User: The target is a bacterial DUF190 domain-containing protein.

Target sequence: MAIKATFFLPQRDNDGRDLTSEINAVQEECFVAFGGWTLMGYFKGVWRMESGVRQTDVSAVYMVILEEVDLPLLEAILKRFKAKTTQEAIFLEVVQNVDIRFL

Starting nanobody, numbered sequentially along the chain: QVQLVETGGGLVQPGGSLRLSCTASGFPVKKSPLTWYRQAPGKQRELVAVIIPDEDTINYTDSVRGRFTISRDNTKNMVYLQMNSLKPEDTAVYYCNVAPRSSWGQGTQVTVSS

Structure prediction before any mutation:
């Protein structure tokens, strides 16, 4: 059963460090695991950190299509990204029961 | 070319332990996401554990978290699933695989019964 997943990866960490290499690793792993990914765009976001500080970031928004049974694999990939950063959370949206067709 | 062979299943009492082994050939386990799936009678196959390369980041389905441990041995090109505190609900055929998924092997039967 195919599902659609959407996730946000900030371009810079909370301390300003560039996350290009960490994002590239997510891209490559998604290509290997699911056959591809779509960069949907870049979005500016504002978040309240646990400290109460306002954090503004620009995130790359990705979409992947995967088998529902493999969702824990995508979660592991995103956990690895989080573990290499100071991010408190990684946004992941999952849409299940979709009719996905390739023509 | 890619081959994965599961071993180590058996009959065990509730609360017992088993260690499953997966022998991989045709690719190095150190560079690939590796998975364990299970399929209970009449149910869909489900992923129970995954380990991904470089950092060995691990994820489990909630029903096995804290009881099962996935690991790998890069020199022997093997993947393991240590299953502790086994329950009747863990009864299934267990399969290992790689991402992207290759053909399913025969799997190894785990039966948890009193």
């Amino acid at each position: 059963m195919a599902i659609k997943a959407t996730f946000f990866l900030p371009q810079r960490d909370n301390d300003g460090r560039d996350l290009t290499s960490e994002i590239n690793a997510v891209q490559e792993e998604c290509f290997v695991a699911f056959g591809g990914w779509t960069l949907m765009g870049y979005f500016k976001g504002v978040w309240r950190m646990e400290s109460g500080v306002r954090q503004t970031d620009v995130s790359a928004v990705y979409m992947v299509i995967l088998e529902e049974v493999d969702l824990p694999l995508l979660e592991a990939i995103l956990k690895r990204f989080k573990a290499k950063t100071t991010q408190e959370a990684i946004f992941l949206e999952v849409v299940q029961n979709v009719d996905i067709r390739f023509l | 070319q890619v081959q994965l062979v599961e071993t180590g299943g058996g009959l065990v009492q509730p609360g017992g332990s088993l260690r499953l082994s997966c022998t991989a050939s045709g690719f190095p386990v150190k560079k690939s996401p590796l998975t364990w799936y299970r399929q209970a009678p009449g149910k869909q196959r489900e992923l129970v554990a995954v380990i991904i390369p470089d950092e060995d980041t691990i994820n489990y389905t909630d029903s096995v978290r804290g009881r099962f441990t996935i690991s790998r041995d890069n020199t022997k090109n093997m993947v393991y699933l240590q299953m502790n505190s086994l329950k009747p609900e863990d009864t299934a055929v267990y399969y290992c695989n790689v991402a992207p998924r290759s053909s399913w092997g025969q799997g190894t039967q785990v039966t948890v019964s009193s």

Reply: All structures and effects on binding described here are computed predictions, not measurements.

User: The first trial changes the binder's Ala99 to Met, in CDR3. What does that do?

Reply: Ala99 rests against Ala33 in a target helix. The mutation is expected to enhance affinity greatly, and this design becomes the running best. Met99 keeps that contact and also reaches the target's Leu73, while a few contacts shift elsewhere. Its longer nonpolar side chain probably fills space that alanine leaves empty.

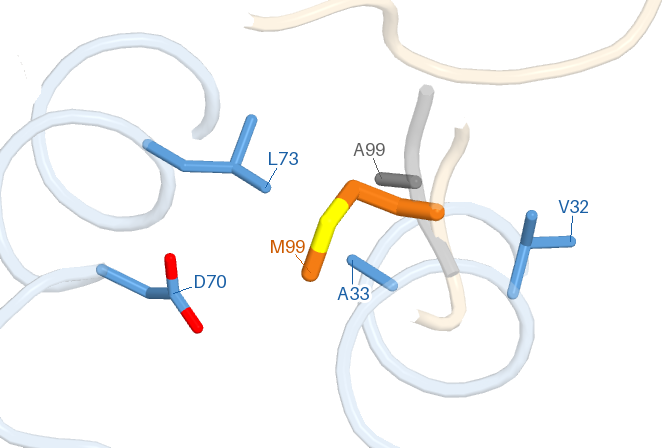
Ala99 to Met near target Ala33 and Leu73, with the old side chain gray, the new one orange and target residues blue. In every panel, a dashed line is a polar contact in that particular model; the discussion ignores those that don't recur across predictions.

User: What about Ser32 to Trp together with Met99 to Tyr?

Reply: The binder's Ser32, in CDR1, has no stable contact, while Met99 touches target Ala33 and Leu73. The pair is expected to reduce affinity sharply, so Met99 and Ser32 stay. No reliable binding arrangement emerges. Either bulky ring might be hard to accommodate, but their effects cannot be separated.

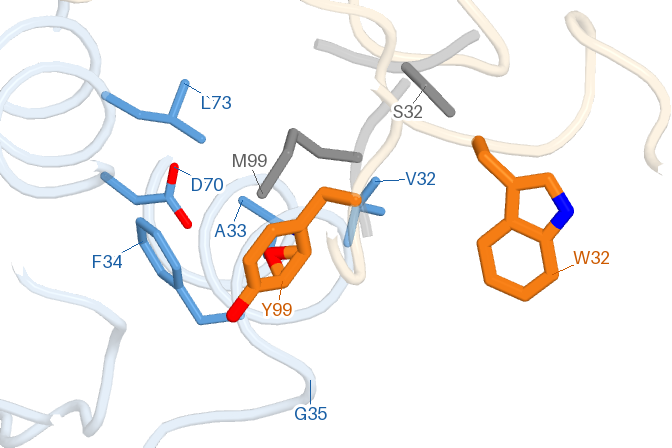
Met99 to Tyr and Ser32 to Trp, with target Val32, Ala33, Asp70 and Leu73.

User: And Pro100 to Arg?

Reply: This CDR3 proline lies against the target's Val32. Replacing it is expected to reduce affinity a great deal, and the running best stands. The model cannot place the variant with confidence. Proline restricts the backbone, so a flexible arginine may loosen the loop.

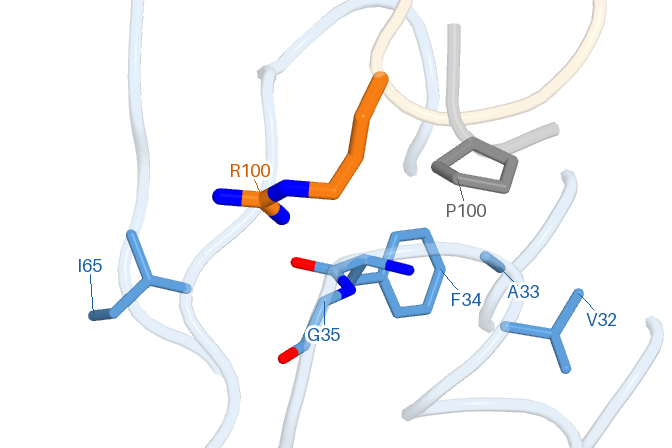
Pro100 to Arg, overlaid on the earlier pose beside target Val32 to Gly35.

User: How does Met99 to Asn fare?

Reply: Met99 spans the target's Ala33 and Leu73. A large drop in affinity is expected, so methionine remains. The variant's position on the target is uncertain, but a short polar amide is plausibly a poor partner for two nonpolar side chains.

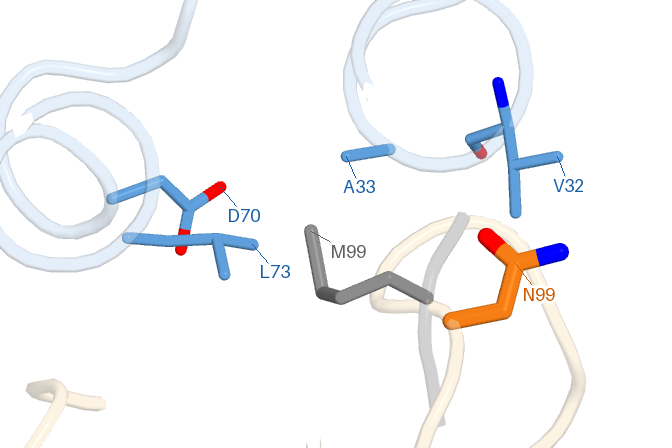
Met99 to Asn, with target Val32, Ala33, Asp70 and Leu73.

User: What happens with Ile52 to Leu, in CDR2?

Reply: Ile52 sits against Leu73, Ala76 and Ile77 on a target helix. The swap is expected to reduce affinity markedly and is not kept. Leu52 only grazes target Glu29, and the backbone hydrogen bond from binder Pro53 to target Arg80 disappears. Since the two side chains are isomers, shape seems to matter here.

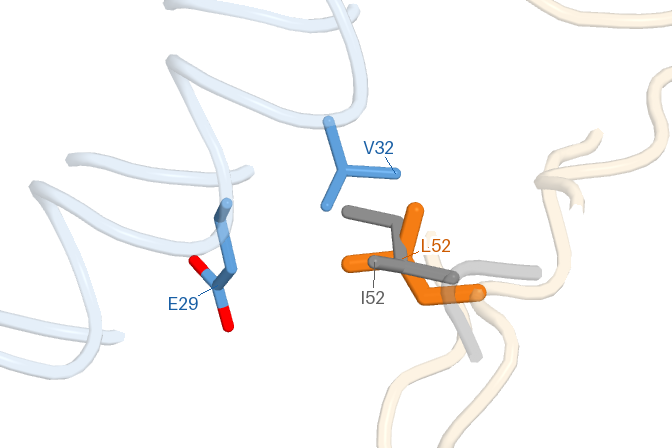
Ile52 to Leu near target Glu29 and Val32, with the old binder overlaid on the new pose.

User: And Glu55 to Arg?

Reply: In the running best, this CDR2 glutamate forms a salt bridge with the target's Lys84. Affinity is expected to fall steeply, so Glu55 stays. No dependable pose is found. Reversing the charge likely turns attraction into repulsion near target Lys84 and Arg80.

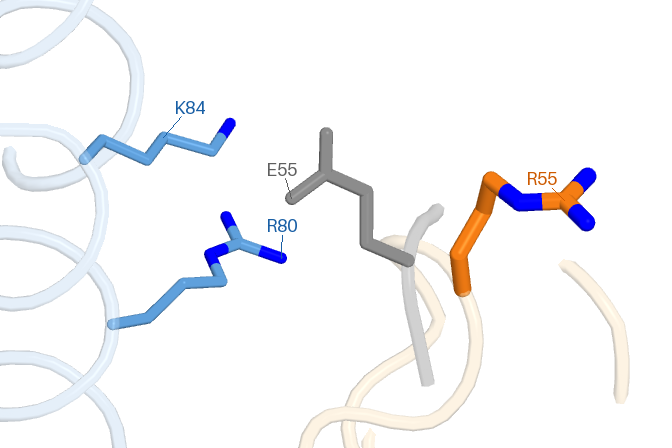
Glu55 to Arg, overlaid on the earlier pose with target Arg80 and Lys84.

User: What about Pro33 to Ile combined with Pro53 to Leu?

Reply: The binder's Pro33, in CDR1, touches target Leu73, and Pro53, in CDR2, hydrogen-bonds through its backbone to target Arg80. Together the mutations are expected to enhance affinity, and both enter the running best. Ile33 contacts the target's Glu29, Val32, Ala33 and Leu73, while Leu53 trades the hydrogen bond for contact with Glu29 and Val32. Broader packing probably explains the gain, though neither mutation can be credited alone.

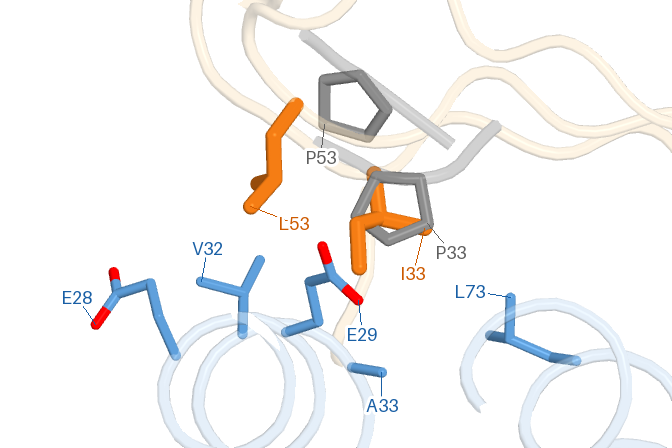
Pro33 to Ile and Pro53 to Leu, with target Glu29, Val32, Ala33 and Leu73.

User: How about Met99 to Arg with Pro100 to Val?

Reply: Met99 touches target Ala33 and Leu73, and Pro100 now lies against target Phe34. This combination is expected to reduce affinity heavily and is dropped. Arg99 contacts target Val32, hydrogen-bonds to the Ala33 backbone and forms a salt bridge with Asp70, but the binder's Arg101 loses its own bridge to Asp70. Val100 has no lasting contact. The new bridge may merely replace an existing one while nonpolar packing suffers.

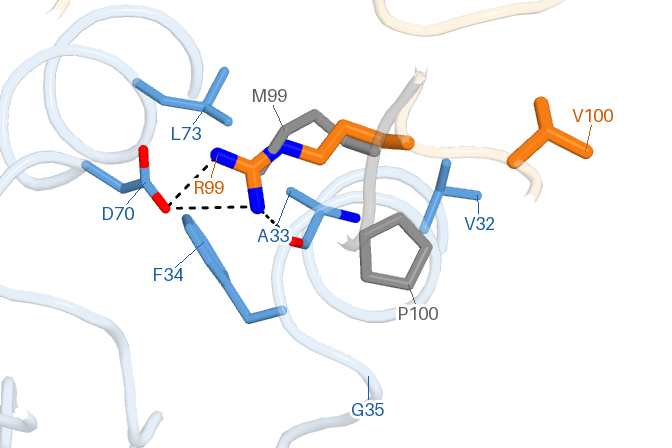
Met99 to Arg and Pro100 to Val, with target Ala33, Phe34, Asp70 and Leu73.

User: What does Pro100 to Arg do now that the binder carries Ile33 and Leu53?

Reply: Here the proline's partner is target Phe34. The mutation is again expected to reduce affinity substantially, leaving the running best unchanged. Once more the placement is unreliable, which fits the idea that the loop depends on proline's rigidity.

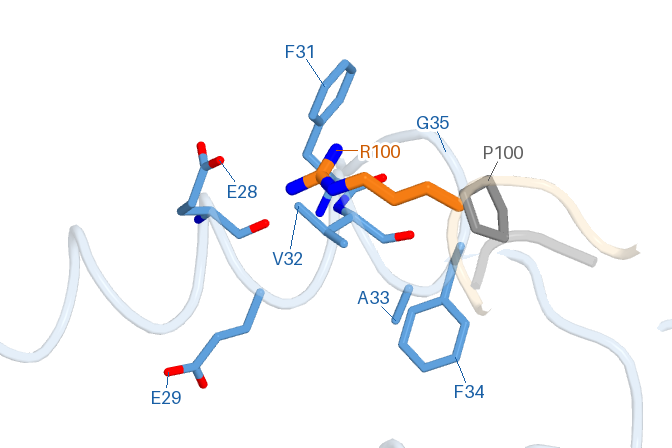
Pro100 to Arg, overlaid on the earlier pose near target Val32 to Gly35.

User: And Val50 to Pro?

Reply: Val50, in CDR2, only brushes the target's Leu73. The change is expected to reduce affinity, so valine is retained. Pro50 lightly touches target Leu73 and Ala76, so the contacts do not explain the loss. Proline lacks a backbone NH and might disturb the binder's local structure.

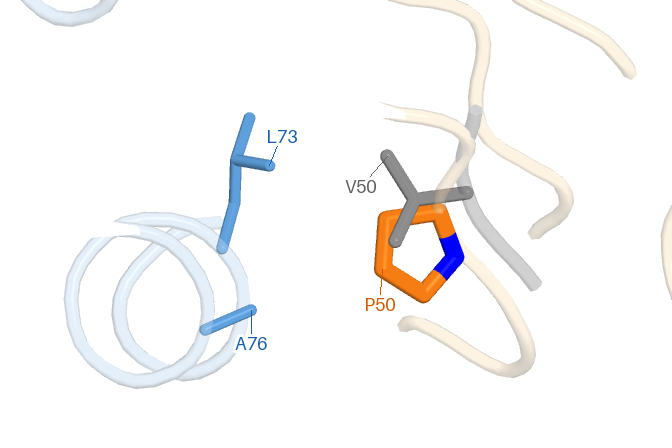
Val50 to Pro, with target Leu73 and Ala76.

User: What about Met99 to Asn in this running best?

Reply: Methionine still lies against target Ala33 and Leu73. Much weaker affinity is expected, and Met99 stays. Asn99 touches only target Val32, which the binder's Leu53 no longer contacts. Asparagine appears too short and polar to take over methionine's role.

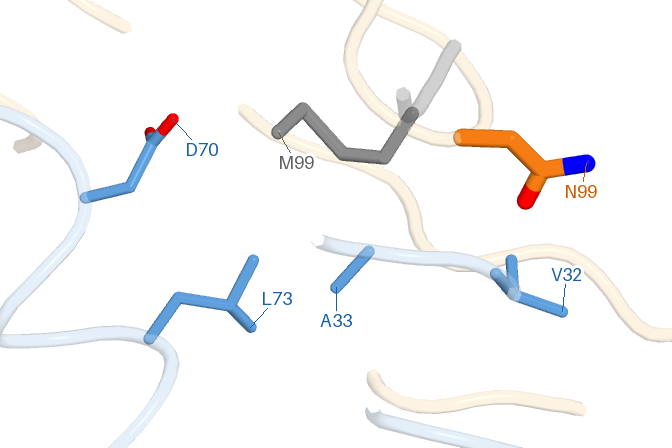
Met99 to Asn, with target Val32, Ala33, Asp70 and Leu73.

User: How does Thr57 to Glu do?

Reply: This CDR2 threonine leans on the target's Arg80 and hydrogen-bonds to it. The mutation is expected to leave affinity about the same and is not adopted. Glu57 makes no stable contact despite its complementary charge, suggesting that the threonine's interaction contributes little.

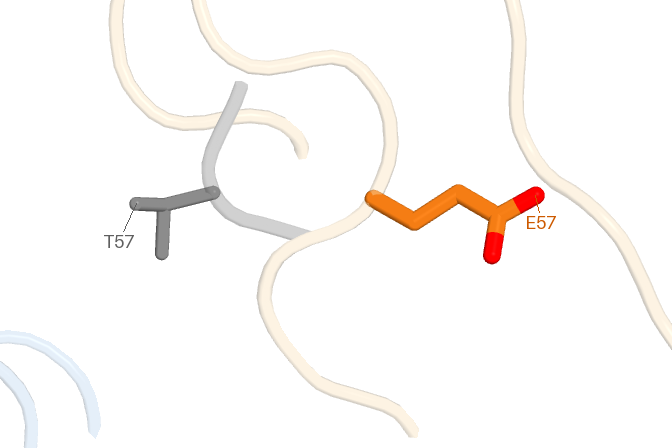
Thr57 to Glu, with the old binder overlaid on the new pose and no target residue close enough to draw.

User: And Leu53 to Gln?

Reply: Leu53 covers the target's Glu29 and Val32. Glutamine is expected to reduce affinity, so leucine remains. Gln53 hydrogen-bonds to target Glu29 and Arg80, but the binder's Ile33 loses target Glu29 and Ala33, and binder Arg65 comes close to the like-charged target Lys79. The hydrogen bonds apparently fail to offset these changes.

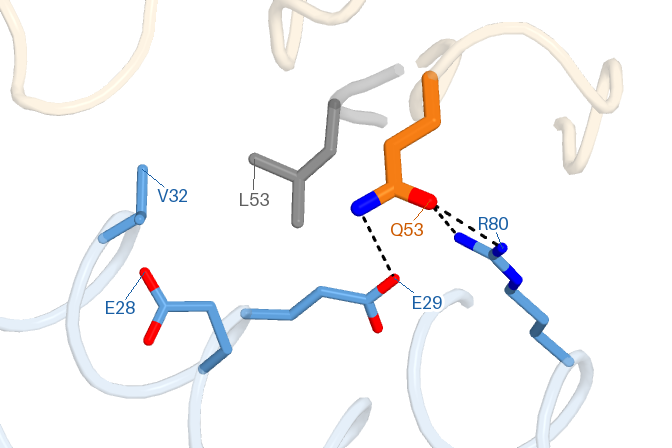
Leu53 to Gln, with target Glu29, Val32 and Arg80.

User: What about Asn59 to Val along with Met99 to Gln?

Reply: Asn59, in CDR2, just grazes target Ala76, and Met99 contacts Ala33 and Leu73. The two mutations are expected to reduce affinity considerably, and neither is kept. Val59 settles against Ala76 and Gln99 retains both of methionine's partners, so the contacts offer no explanation. Burying a polar amide could be costly, but the valine may also contribute.

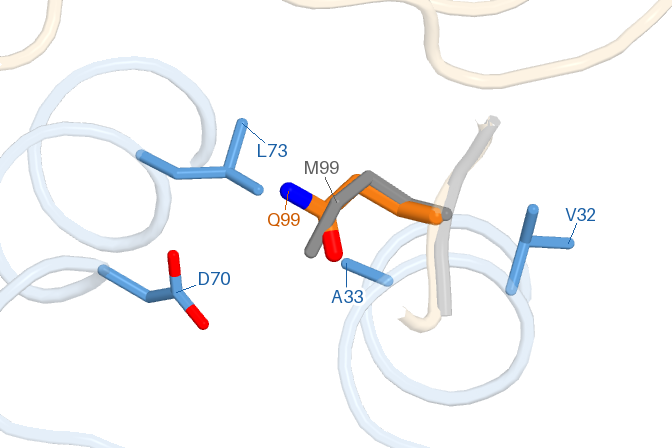
Met99 to Gln, with target Val32, Ala33, Asp70 and Leu73.

User: And Leu53 to Lys?

Reply: The leucine rests on target Glu29 and Val32. Essentially no change in affinity is expected, and the running best keeps Leu53. Lys53 only skims target Glu28, while the binder's Ile52 regains target Leu73. A positive charge near two glutamates may make up for lost packing, although no salt bridge appears.

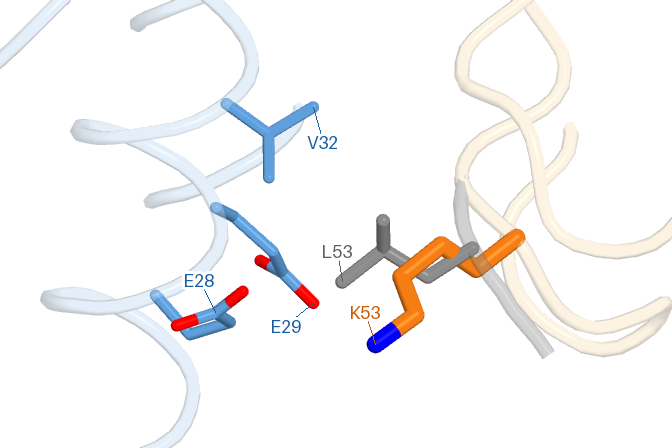
Leu53 to Lys, with target Glu28, Glu29 and Val32.

User: What does Ile52 to Trp do?

Reply: Ile52 currently contacts the target's Glu29, Ala76, Ile77 and Arg80. Tryptophan is expected to enhance affinity and joins the running best. Trp52 lies across target Leu73, Ala76, Ile77 and Arg80. The binder's Thr35 gains Leu73 as its Ile33 and Met99 lose it, and Pro100 adds target Gly35. The broad ring probably covers this largely nonpolar helix face more fully.

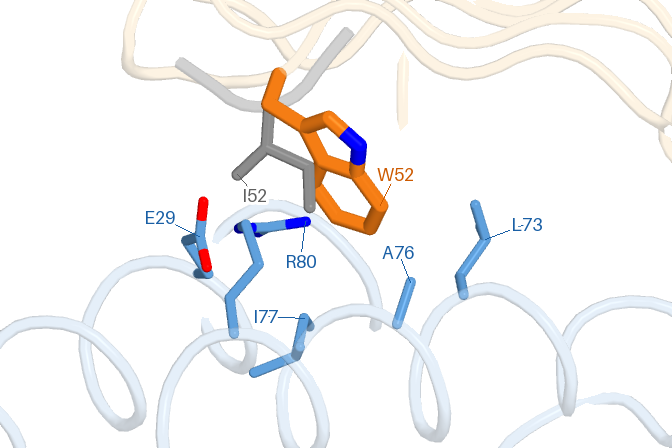
Ile52 to Trp, with target Leu73, Ala76, Ile77 and Arg80.

User: How about Met99 to Asn plus Pro100 to Arg?

Reply: Met99 now touches target Ala33, and Pro100 touches Phe34 and Gly35. The pair is expected to reduce affinity severely and is discarded. Asn99 hardly reaches target Val32, and Arg100 forms a salt bridge with target Asp70 while the binder's Arg101 loses its own. As before, exchanging one bridge for another seems not to repay lost packing.

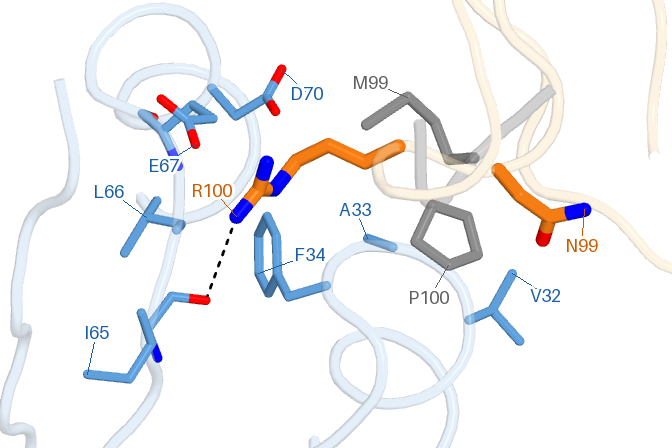
Pro100 to Arg and Met99 to Asn, with target Val32, Ala33, Phe34 and Asp70.

User: And Pro100 to Arg alone, with Trp52 in place?

Reply: The proline sits against target Phe34 and Gly35. A major loss of affinity is expected, so it stays. Arg100 still touches Phe34, but the binder's Ile33 and Met99 both lose target Ala33, and Thr35 loses Leu73. Despite some new contacts elsewhere, this suggests that proline helps position its neighbors.

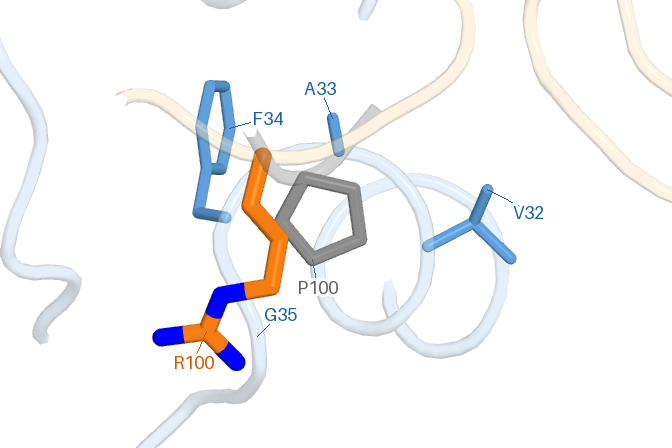
Pro100 to Arg, with target Val32, Ala33, Phe34 and Gly35.

User: What about Trp52 to Leu with Pro100 to Arg?

Reply: Trp52 covers target Leu73, Ala76, Ile77 and Arg80, while Pro100 meets Phe34 and Gly35. This pairing is expected to reduce affinity greatly, and the running best holds. Leu52 contacts target Glu29, Ile77 and Arg80 but misses Leu73 and Ala76, and Arg100 merely brushes Val32. Binder Asp54 gains a salt bridge to Arg80, apparently too little to compensate. Arg100 alone already carries a large predicted loss, so leucine's share is unclear.

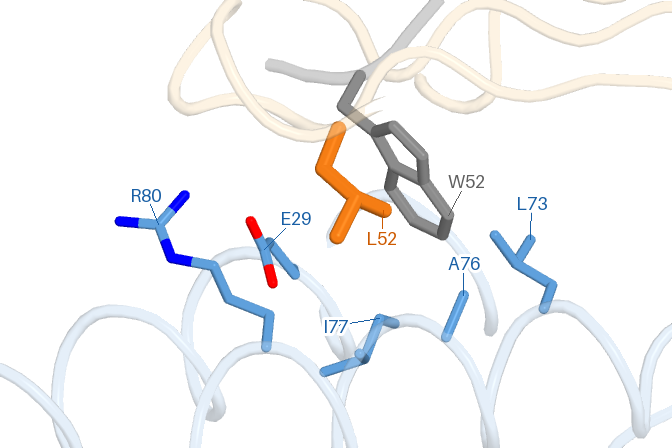
Trp52 to Leu, with target Glu29, Leu73, Ala76, Ile77 and Arg80.

User: Which design is best overall, and what does this target want from a binder?

Reply: The best design carries Pro33 to Ile, Ile52 to Trp, Pro53 to Leu and Ala99 to Met. Its interface is confidently modelled, and its predicted affinity is far higher than the starting nanobody's.

Final sequence: QVQLVETGGGLVQPGGSLRLSCTASGFPVKKSILTWYRQAPGKQRELVAVIWLDEDTINYTDSVRGRFTISRDNTKNMVYLQMNSLKPEDTAVYYCNVMPRSSWGQGTQVTVSS

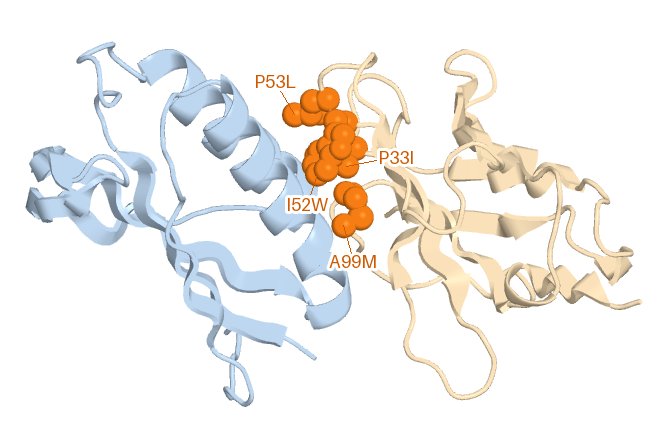
The final complex, with the target pale blue, the binder pale orange and side chains that differ from the start as orange spheres.

The predictions favor nonpolar coverage of two helical stretches of the target. On the stretch around Val32 and Ala33, they favor Met at binder position 99, Ile33 paired with Leu53, and a rigid Pro100 against target Phe34 and Gly35. On the stretch from Leu73 to Arg80, they favor a broad aromatic Trp52, with binder Thr35, Leu47 and Val50 also touching Leu73. The target's Asp70 takes a hydrogen bond from framework Tyr37 and a salt bridge from binder Arg101.

On the binder, position 57 tolerates Glu and position 53 tolerates Lys. The predictions disfavor Asn at 99, Arg at 100 or 55, Leu at 52, Pro at 50 and Gln at 53. Throughout, they favor preserving close packing over trading it for new hydrogen bonds or salt bridges.